# Designing a minibinder against the recombinase XerD

The target is the bacterial site-specific recombinase XerD.

Target sequence: MRKNKLPEFMLLLEQFFTEYMPLSSGLSQNTVRSYKHSFRLLFQYVYQTKKKEAGEIRFRDLDFETVDGFLKWIETERGCSVSTRNLRLSALSSFAAYAQNRNFEAATVFANAVRRIPAKKQSVQPRIAFYLDEVSALLRLPDPEKRLGLRDQVLLNLMYASGARAQEICDLKVRDFFVEKNLYKLTVTGKGNKARRIVLAKPSGILLKRYLEETGHAGQLEAYIFSSQTHPQMTISCIEEIYKKYIAIARAEHPGMFLEKSYTPHTMRHTTATHMLEAGVPIVAIKNFLGHSSISTTERYAELSQGAVNRHIRDWNEKWFSHQKETHANQKKENPLPDFLK

Starting binder sequence: MSEEEREIVRRLEEFLEEAKEYLAKAGQKTDEELFRFGVKNAFQVAETGPDNPRGREVAEEVVALWSRVSPEKGARYRISAEFFFELFADDDQ

Co-folded model of the target and the binder:
Amino acid sequence: MRKNKLPEFMLLLEQFFTEYMPLSSGLSQNTVRSYKHSFRLLFQYVYQTKKKEAGEIRFRDLDFETVDGFLKWIETERGCSVSTRNLRLSALSSFAAYAQNRNFEAATVFANAVRRIPAKKQSVQPRIAFYLDEVSALLRLPDPEKRLGLRDQVLLNLMYASGARAQEICDLKVRDFFVEKNLYKLTVTGKGNKARRIVLAKPSGILLKRYLEETGHAGQLEAYIFSSQTHPQMTISCIEEIYKKYIAIARAEHPGMFLEKSYTPHTMRHTTATHMLEAGVPIVAIKNFLGHSSISTTERYAELSQGAVNRHIRDWNEKWFSHQKETHANQKKENPLPDFLK
Amino acid sequence: MSEEEREIVRRLEEFLEEAKEYLAKAGQKTDEELFRFGVKNAFQVAETGPDNPRGREVAEEVVALWSRVSPEKGARYRISAEFFFELFADDDQ
């Protein structure tokens, strides 16, 4: 086997990882590790298809057919997701740009090959989320004329509106709900005893206030907002059973909806995040609203405006308000039930 | 020691000797020539013995040779060697 000088490809790859990447702002250690792994896989592919070892690879060997074939091999033979395939493409693109800036003539074939390959649009088969009409159906199903129906409707409303974790909802005390500067606010305490404050939409705030008055908990600051029939503090298991109950009813009433295998309280939190993102809420705002750690970075989503989120929330709230207004007009005589449920 | 392991060690010793011979003439080389040889030598050492204890020992001996040229070149060679040892290590899940 001939021991020739090391090809320019490997010289530039070494410098890319040892000199360039450490100084690049905005790249995490996980990104760097992922990029290194992408090149290990490229070496395996080139060896399998061209019988070239890593030290023999030249930029001219990495033409369009080879780069495209590698990315297809990632998906087909390695069984990797479209997301992973696009990550491997990003590693190649980053290096191609670096290499072309250092040695334009050597890197041009490779850089052009990589540029010709677009990222695939992900079919986001992500964590399951409710569609907006599914959320609407769920929020209307509990019977507000019944004590537990009212509780369930307030619970589901608050979980969608806040995106709070099931345990965070269970832990809410009356003192955590308050009015400040004419806004309804909720203090949510997450992992590590870290608190965040959420501004509730006015209808959700009015709803929760009425629920606390109806249950006799108003003024009992240390009482839990939600209880079960057997406990002064609702458990996660109770919330899970509430979801199972209403999903079963919703499926019976809407045969073309709720088609996923399972829906859980976590599904609702993911739904809130997804609807905020689809509605144009900036990722930074979503992160702060949901308590920082529950949304993995989704830099693939386009940056969107907060106005679109407000439209989704407003549409739901207005339908709830319209029902509430009709109930008020019809209840001239007596007996106020929580308005949002009528 | 297996026959394969003996061959690996023999090749690693060859790369060590090549580095000694090359660097003995370091004053006759440009900085670019020195750099390209350093990266090549680090690559060969790490590729030949990524899991063999002698591989990393040879790399440290070559670091010492480069450090006699200058402390900065010794540090630069170590960076190259560490990168290639990580690259060829089989620890991916």

All structures and binding outcomes here are computed estimates, and none has been tested by experiment.

## The nonpolar contacts

The replacement V39S puts serine in the binder's helix 2, where Val39 rests against target Leu11 and Glu14. Does it damage the interface?

Result: Yes, predicted binding suffers, and the starting design stays. Ser39 hydrogen-bonds to Glu14 but loses Leu11, while binder Lys40 gains contact with target Asn4. These additions apparently cannot make up for valine's nonpolar packing.

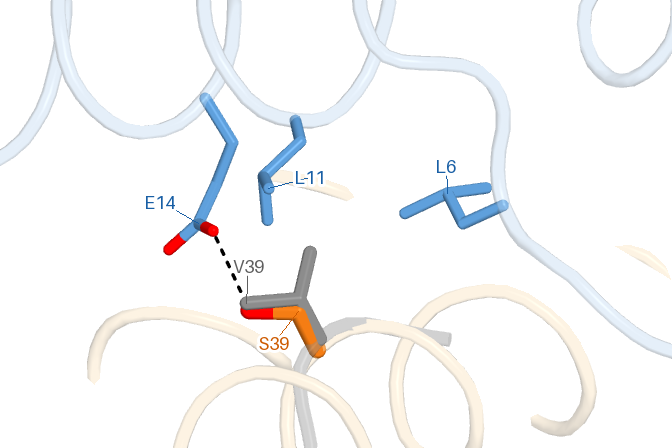
V39S, with the old side chain in gray, the new one in orange, and target Leu6, Leu11 and Glu14 in blue. Each close-up shows one of several predicted models, with close polar atoms joined by dashes; the discussion ignores those that don't recur across predictions.

In helix 4, binder Phe88 lies against target Ala54. Would F88Y make the binder hold the target any differently?

Result: Yes, much more weakly by prediction, so Phe88 stays. This design cannot be placed reliably on the target. Tyrosine adds only a hydroxyl, which may lack room or a hydrogen-bond partner here.

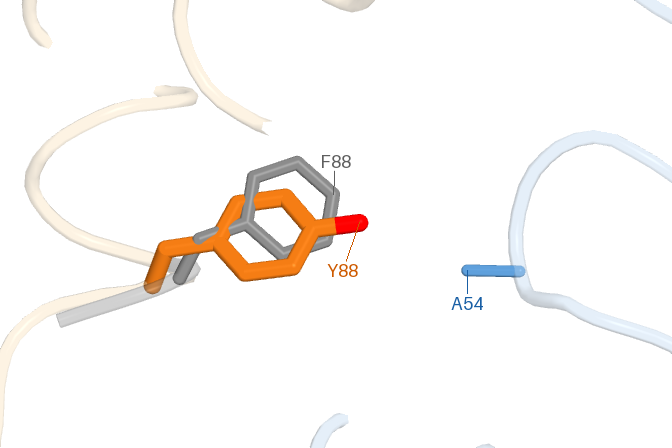
F88Y laid onto the earlier design's pose, beside target Ala54.

## Around target Glu14 and Gln15

Binder Ser80, in helix 4, hydrogen-bonds to target Glu14. What outcome would you expect from S80G?

Result: Binding is predicted to be greatly impaired, and Ser80 is kept. No dependable bound arrangement emerges. Glycine removes the hydroxyl and tends to destabilize helices, and either effect could be responsible.

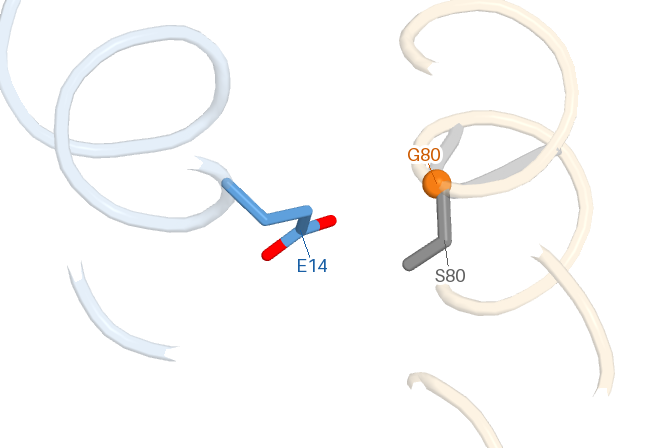
S80G laid onto the earlier design's pose, beside target Glu14.

One turn away, binder Arg76 forms salt bridges with target Glu14 and Glu19 and a hydrogen bond with Thr18. Does R76I strengthen, weaken or preserve binding?

Result: It weakens binding severely, by this estimate, so Arg76 remains. The new contacts are uncertain, but short, nonpolar isoleucine presumably cannot stand in for a long, positive side chain between two acidic residues.

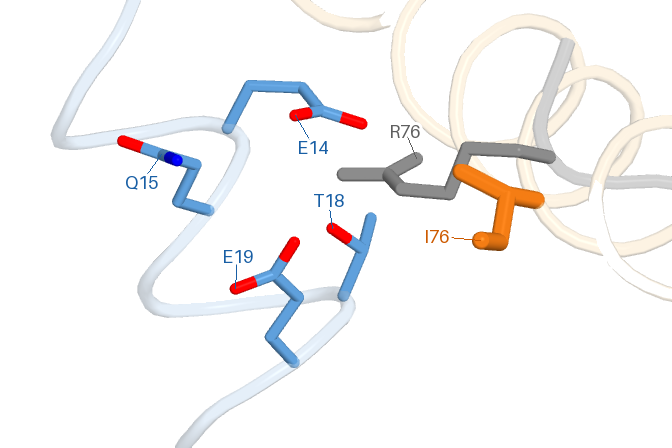
R76I with target Glu14, Gln15, Thr18 and Glu19.

Back in helix 2, binder Phe35 leans on target Gln15. Briefly, what does F35S do to binding?

Result: It impairs predicted binding and is dropped. Ser35 makes no lasting contact with the target, which suggests that the ring supplies reach and surface that serine lacks.

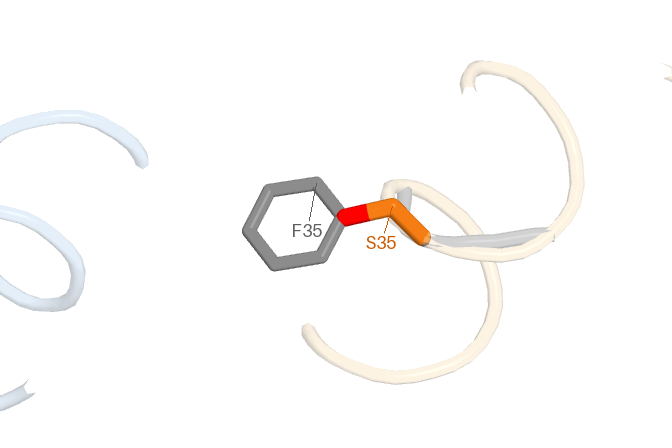
F35S, with the old binder laid onto the new pose and no target residue near enough to draw.

V39Y puts a large aromatic side chain where binder Val39 meets target Leu11 and Glu14. Where does this design stand relative to the best design so far?

Result: Far behind in predicted binding, so Val39 stays. Tyr39 touches target Leu6, Leu11 and Glu14 and hydrogen-bonds to the backbone of Met10 and Leu11. However, binder Phe35 loses target Gln15, and binder Arg36 loses target Glu8 and Leu11. The ring seems to win its contacts at its neighbors' expense.

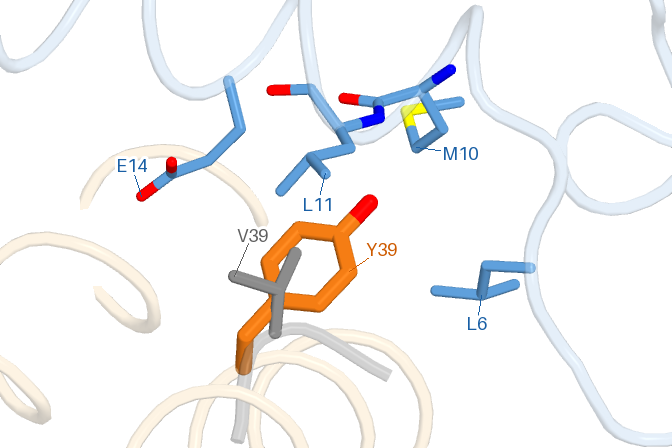
V39Y with target Leu6, Met10, Leu11 and Glu14.

## The flanks of the interface

Binder Glu86, late in helix 4, lies against target Lys36, forms a salt bridge with it, and makes a backbone hydrogen bond with target Arg40. Does E86Y damage the interface?

Result: Yes, binding is expected to suffer badly, and Glu86 is retained. The modeled binder finds no convincing position. Neutral tyrosine cannot pair with lysine's charge, a plausible cause.

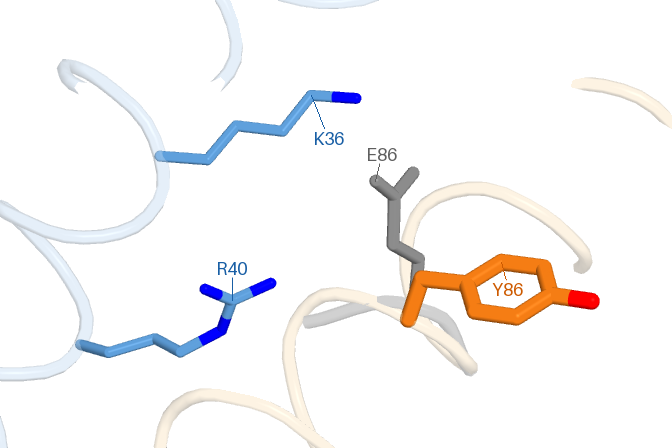
E86Y laid onto the earlier design's pose, beside target Lys36 and Arg40.

F35L swaps binder Phe35, the ring against target Gln15, for another nonpolar side chain. Would binding be any different?

Result: Yes, it is predicted to be far weaker, with no reliable bound structure, and Phe35 stays. Nonpolar character alone seems insufficient, so the flat ring may matter. The contacts do not explain why leucine fares worse than serine.

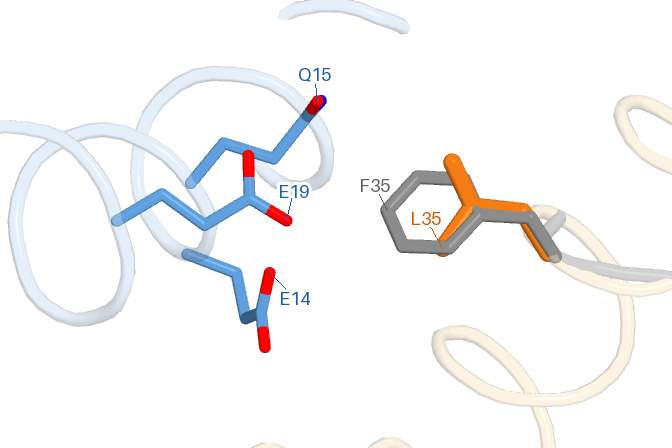
F35L laid onto the earlier design's pose, beside target Glu14, Gln15 and Glu19.

Binder Ile79, in helix 4, sits against target Thr18. What outcome would you expect from I79S?

Result: Predicted binding improves, making this the best design so far. Ser79 only grazes Thr18, and a salt bridge appears between binder Glu47 and target Arg2. A small polar residue may suit threonine's surroundings or let the binder settle differently, though the contacts do not establish either explanation.

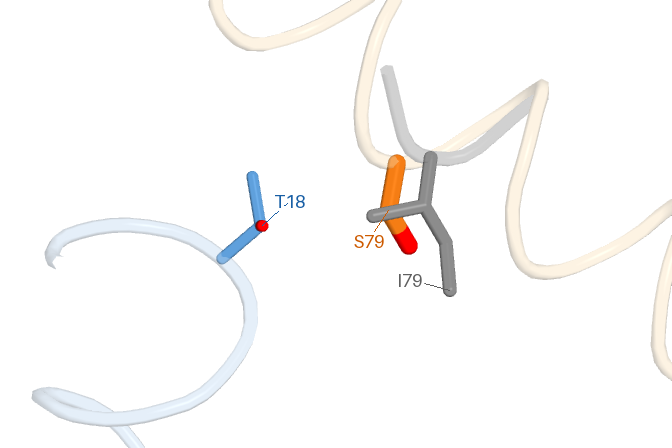
I79S with target Thr18.

With Ser79 carried forward, Q28E adds a negative charge in the binder's helix 1, where Gln28 has no persistent target contact. Does it strengthen, weaken or preserve binding?

Result: It strengthens binding, by this estimate, and I79S/Q28E becomes the best design so far. Glu28 has no regular partner on the target either, so contacts do not explain the gain. Longer-range electrostatics or an effect on the binder's own fold might contribute.

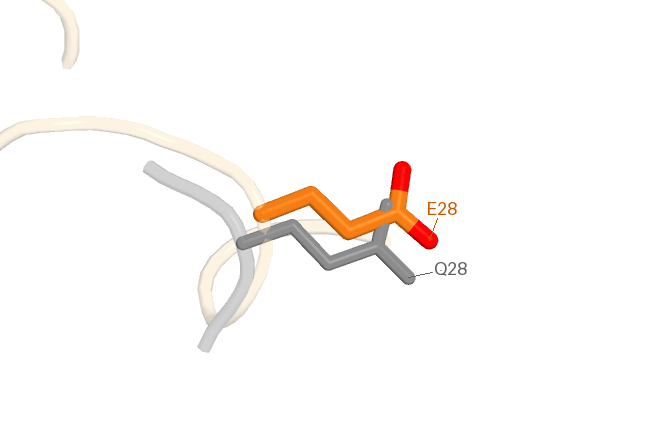
Q28E, with no target residue near enough to draw.

## The target's charged patches

In helix 2, binder Arg36 forms a salt bridge with target Glu8 and lies along Leu11. Briefly, what does R36S do to binding?

Result: It impairs computed binding, so Arg36 is kept. Ser36 merely brushes target Lys5. Losing both the charge pair and the packing of arginine's long chain probably accounts for the decline.

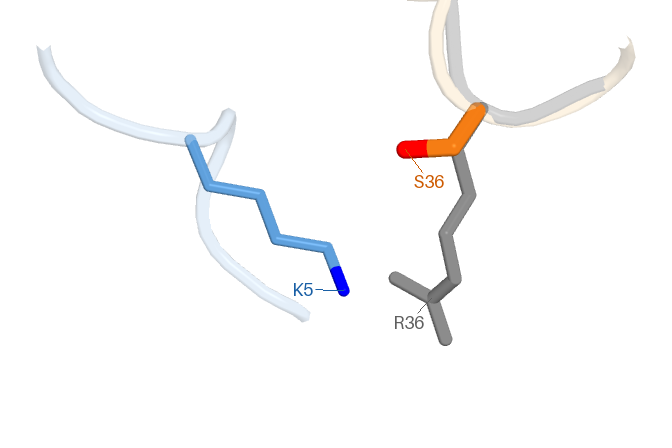
R36S, with the old binder laid onto the new pose, beside target Lys5.

Binder Gly38, in the same helix, makes no consistent contact with the target. Where does G38R stand relative to the best design so far?

Result: Behind it in predicted binding, so Gly38 remains. Arg38 only skims target Glu14 and Glu19. Its charge looks suitable, but binder Arg76 already serves those residues, and a second arginine may crowd the site.

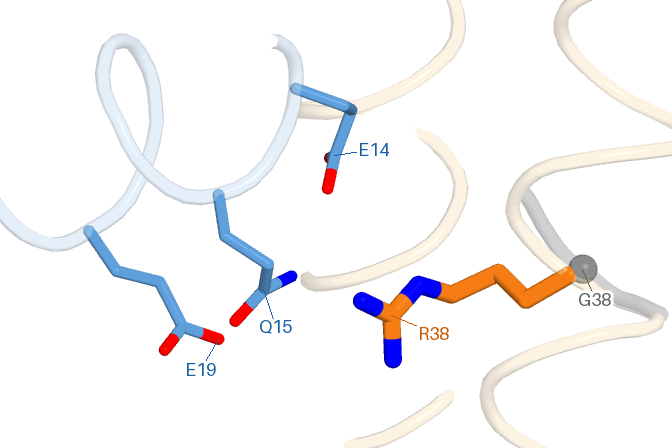
G38R with target Glu14, Gln15 and Glu19.

E86K reverses the charge of binder Glu86, the salt-bridge partner of target Lys36. Does it damage the interface?

Result: Yes, modeled binding suffers greatly, and Glu86 stays. Lys86 hardly reaches target Arg40, the salt bridge is gone, and binder Phe88 loses target Ala54. Together with E86Y, this suggests that the negative charge matters, and lysine may add repulsion.

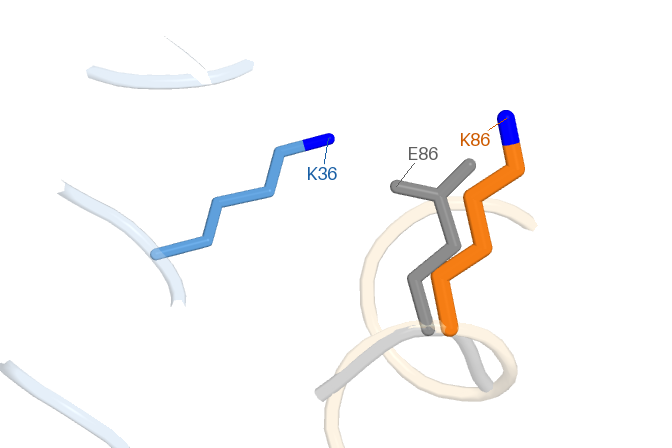
E86K with target Lys36.

## The patch around target Leu6 and Met10

Binder Phe43, in helix 2, nestles among target Leu6, Met10, Ala54 and Gly55. Would F43M change binding?

Result: Yes, the binder is predicted to hold more weakly, and Phe43 is retained. Met43 keeps Leu6 and Gly55 but loses Met10 and Ala54, while binder Val39 gains contact with Leu6. A slender, flexible chain probably covers this patch less well than a ring.

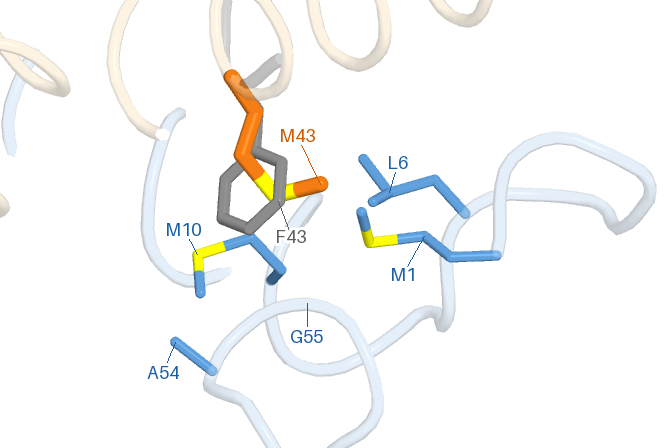
F43M with target Met1, Leu6, Met10, Ala54 and Gly55.

## The whole interface

The best design overall is I79S/Q28E, predicted to bind far better than the start, with a confidently modeled interface.

Final binder sequence: MSEEEREIVRRLEEFLEEAKEYLAKAGEKTDEELFRFGVKNAFQVAETGPDNPRGREVAEEVVALWSRVSPEKGARYRSSAEFFFELFADDDQ

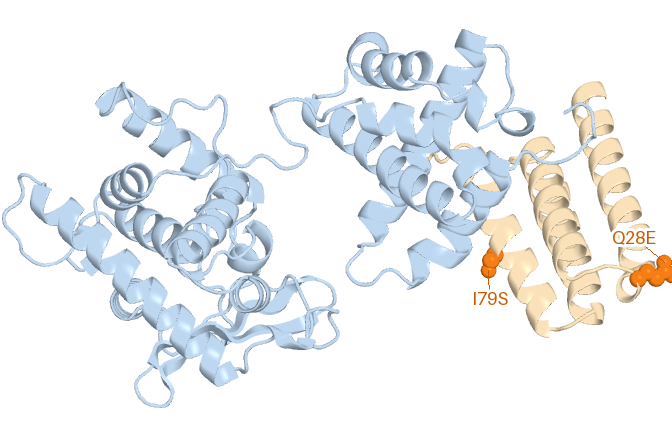
The final complex, with the target in pale blue, the binder in pale orange, and the I79S/Q28E side chains as orange spheres.

The predictions favor a binder that meets XerD through helices 2 and 4, with closely fitted nonpolar side chains. They prefer phenylalanine at binder positions 35, 43 and 88, and compact valine at 39. Binder Phe83, Phe84 and Leu87 also supply packing, although no replacement tests them.

They also favor matched polar partners: binder Arg36 with target Glu8, binder Arg76 with target Glu14 and Glu19, binder Ser80 with target Glu14, and binder Glu86 with target Lys36. The predicted gains lie outside these anchors, with small, polar serine at binder position 79 and glutamate at 28.

By these estimates, the changes to avoid are removing or reversing the paired charges, dropping the hydroxyl at 80 or adding one at 88, trading away the rings at 35 and 43, and putting bulky residues at 38 or 39. New contacts, like those of serine or tyrosine at 39, need to be weighed against the ones they cost.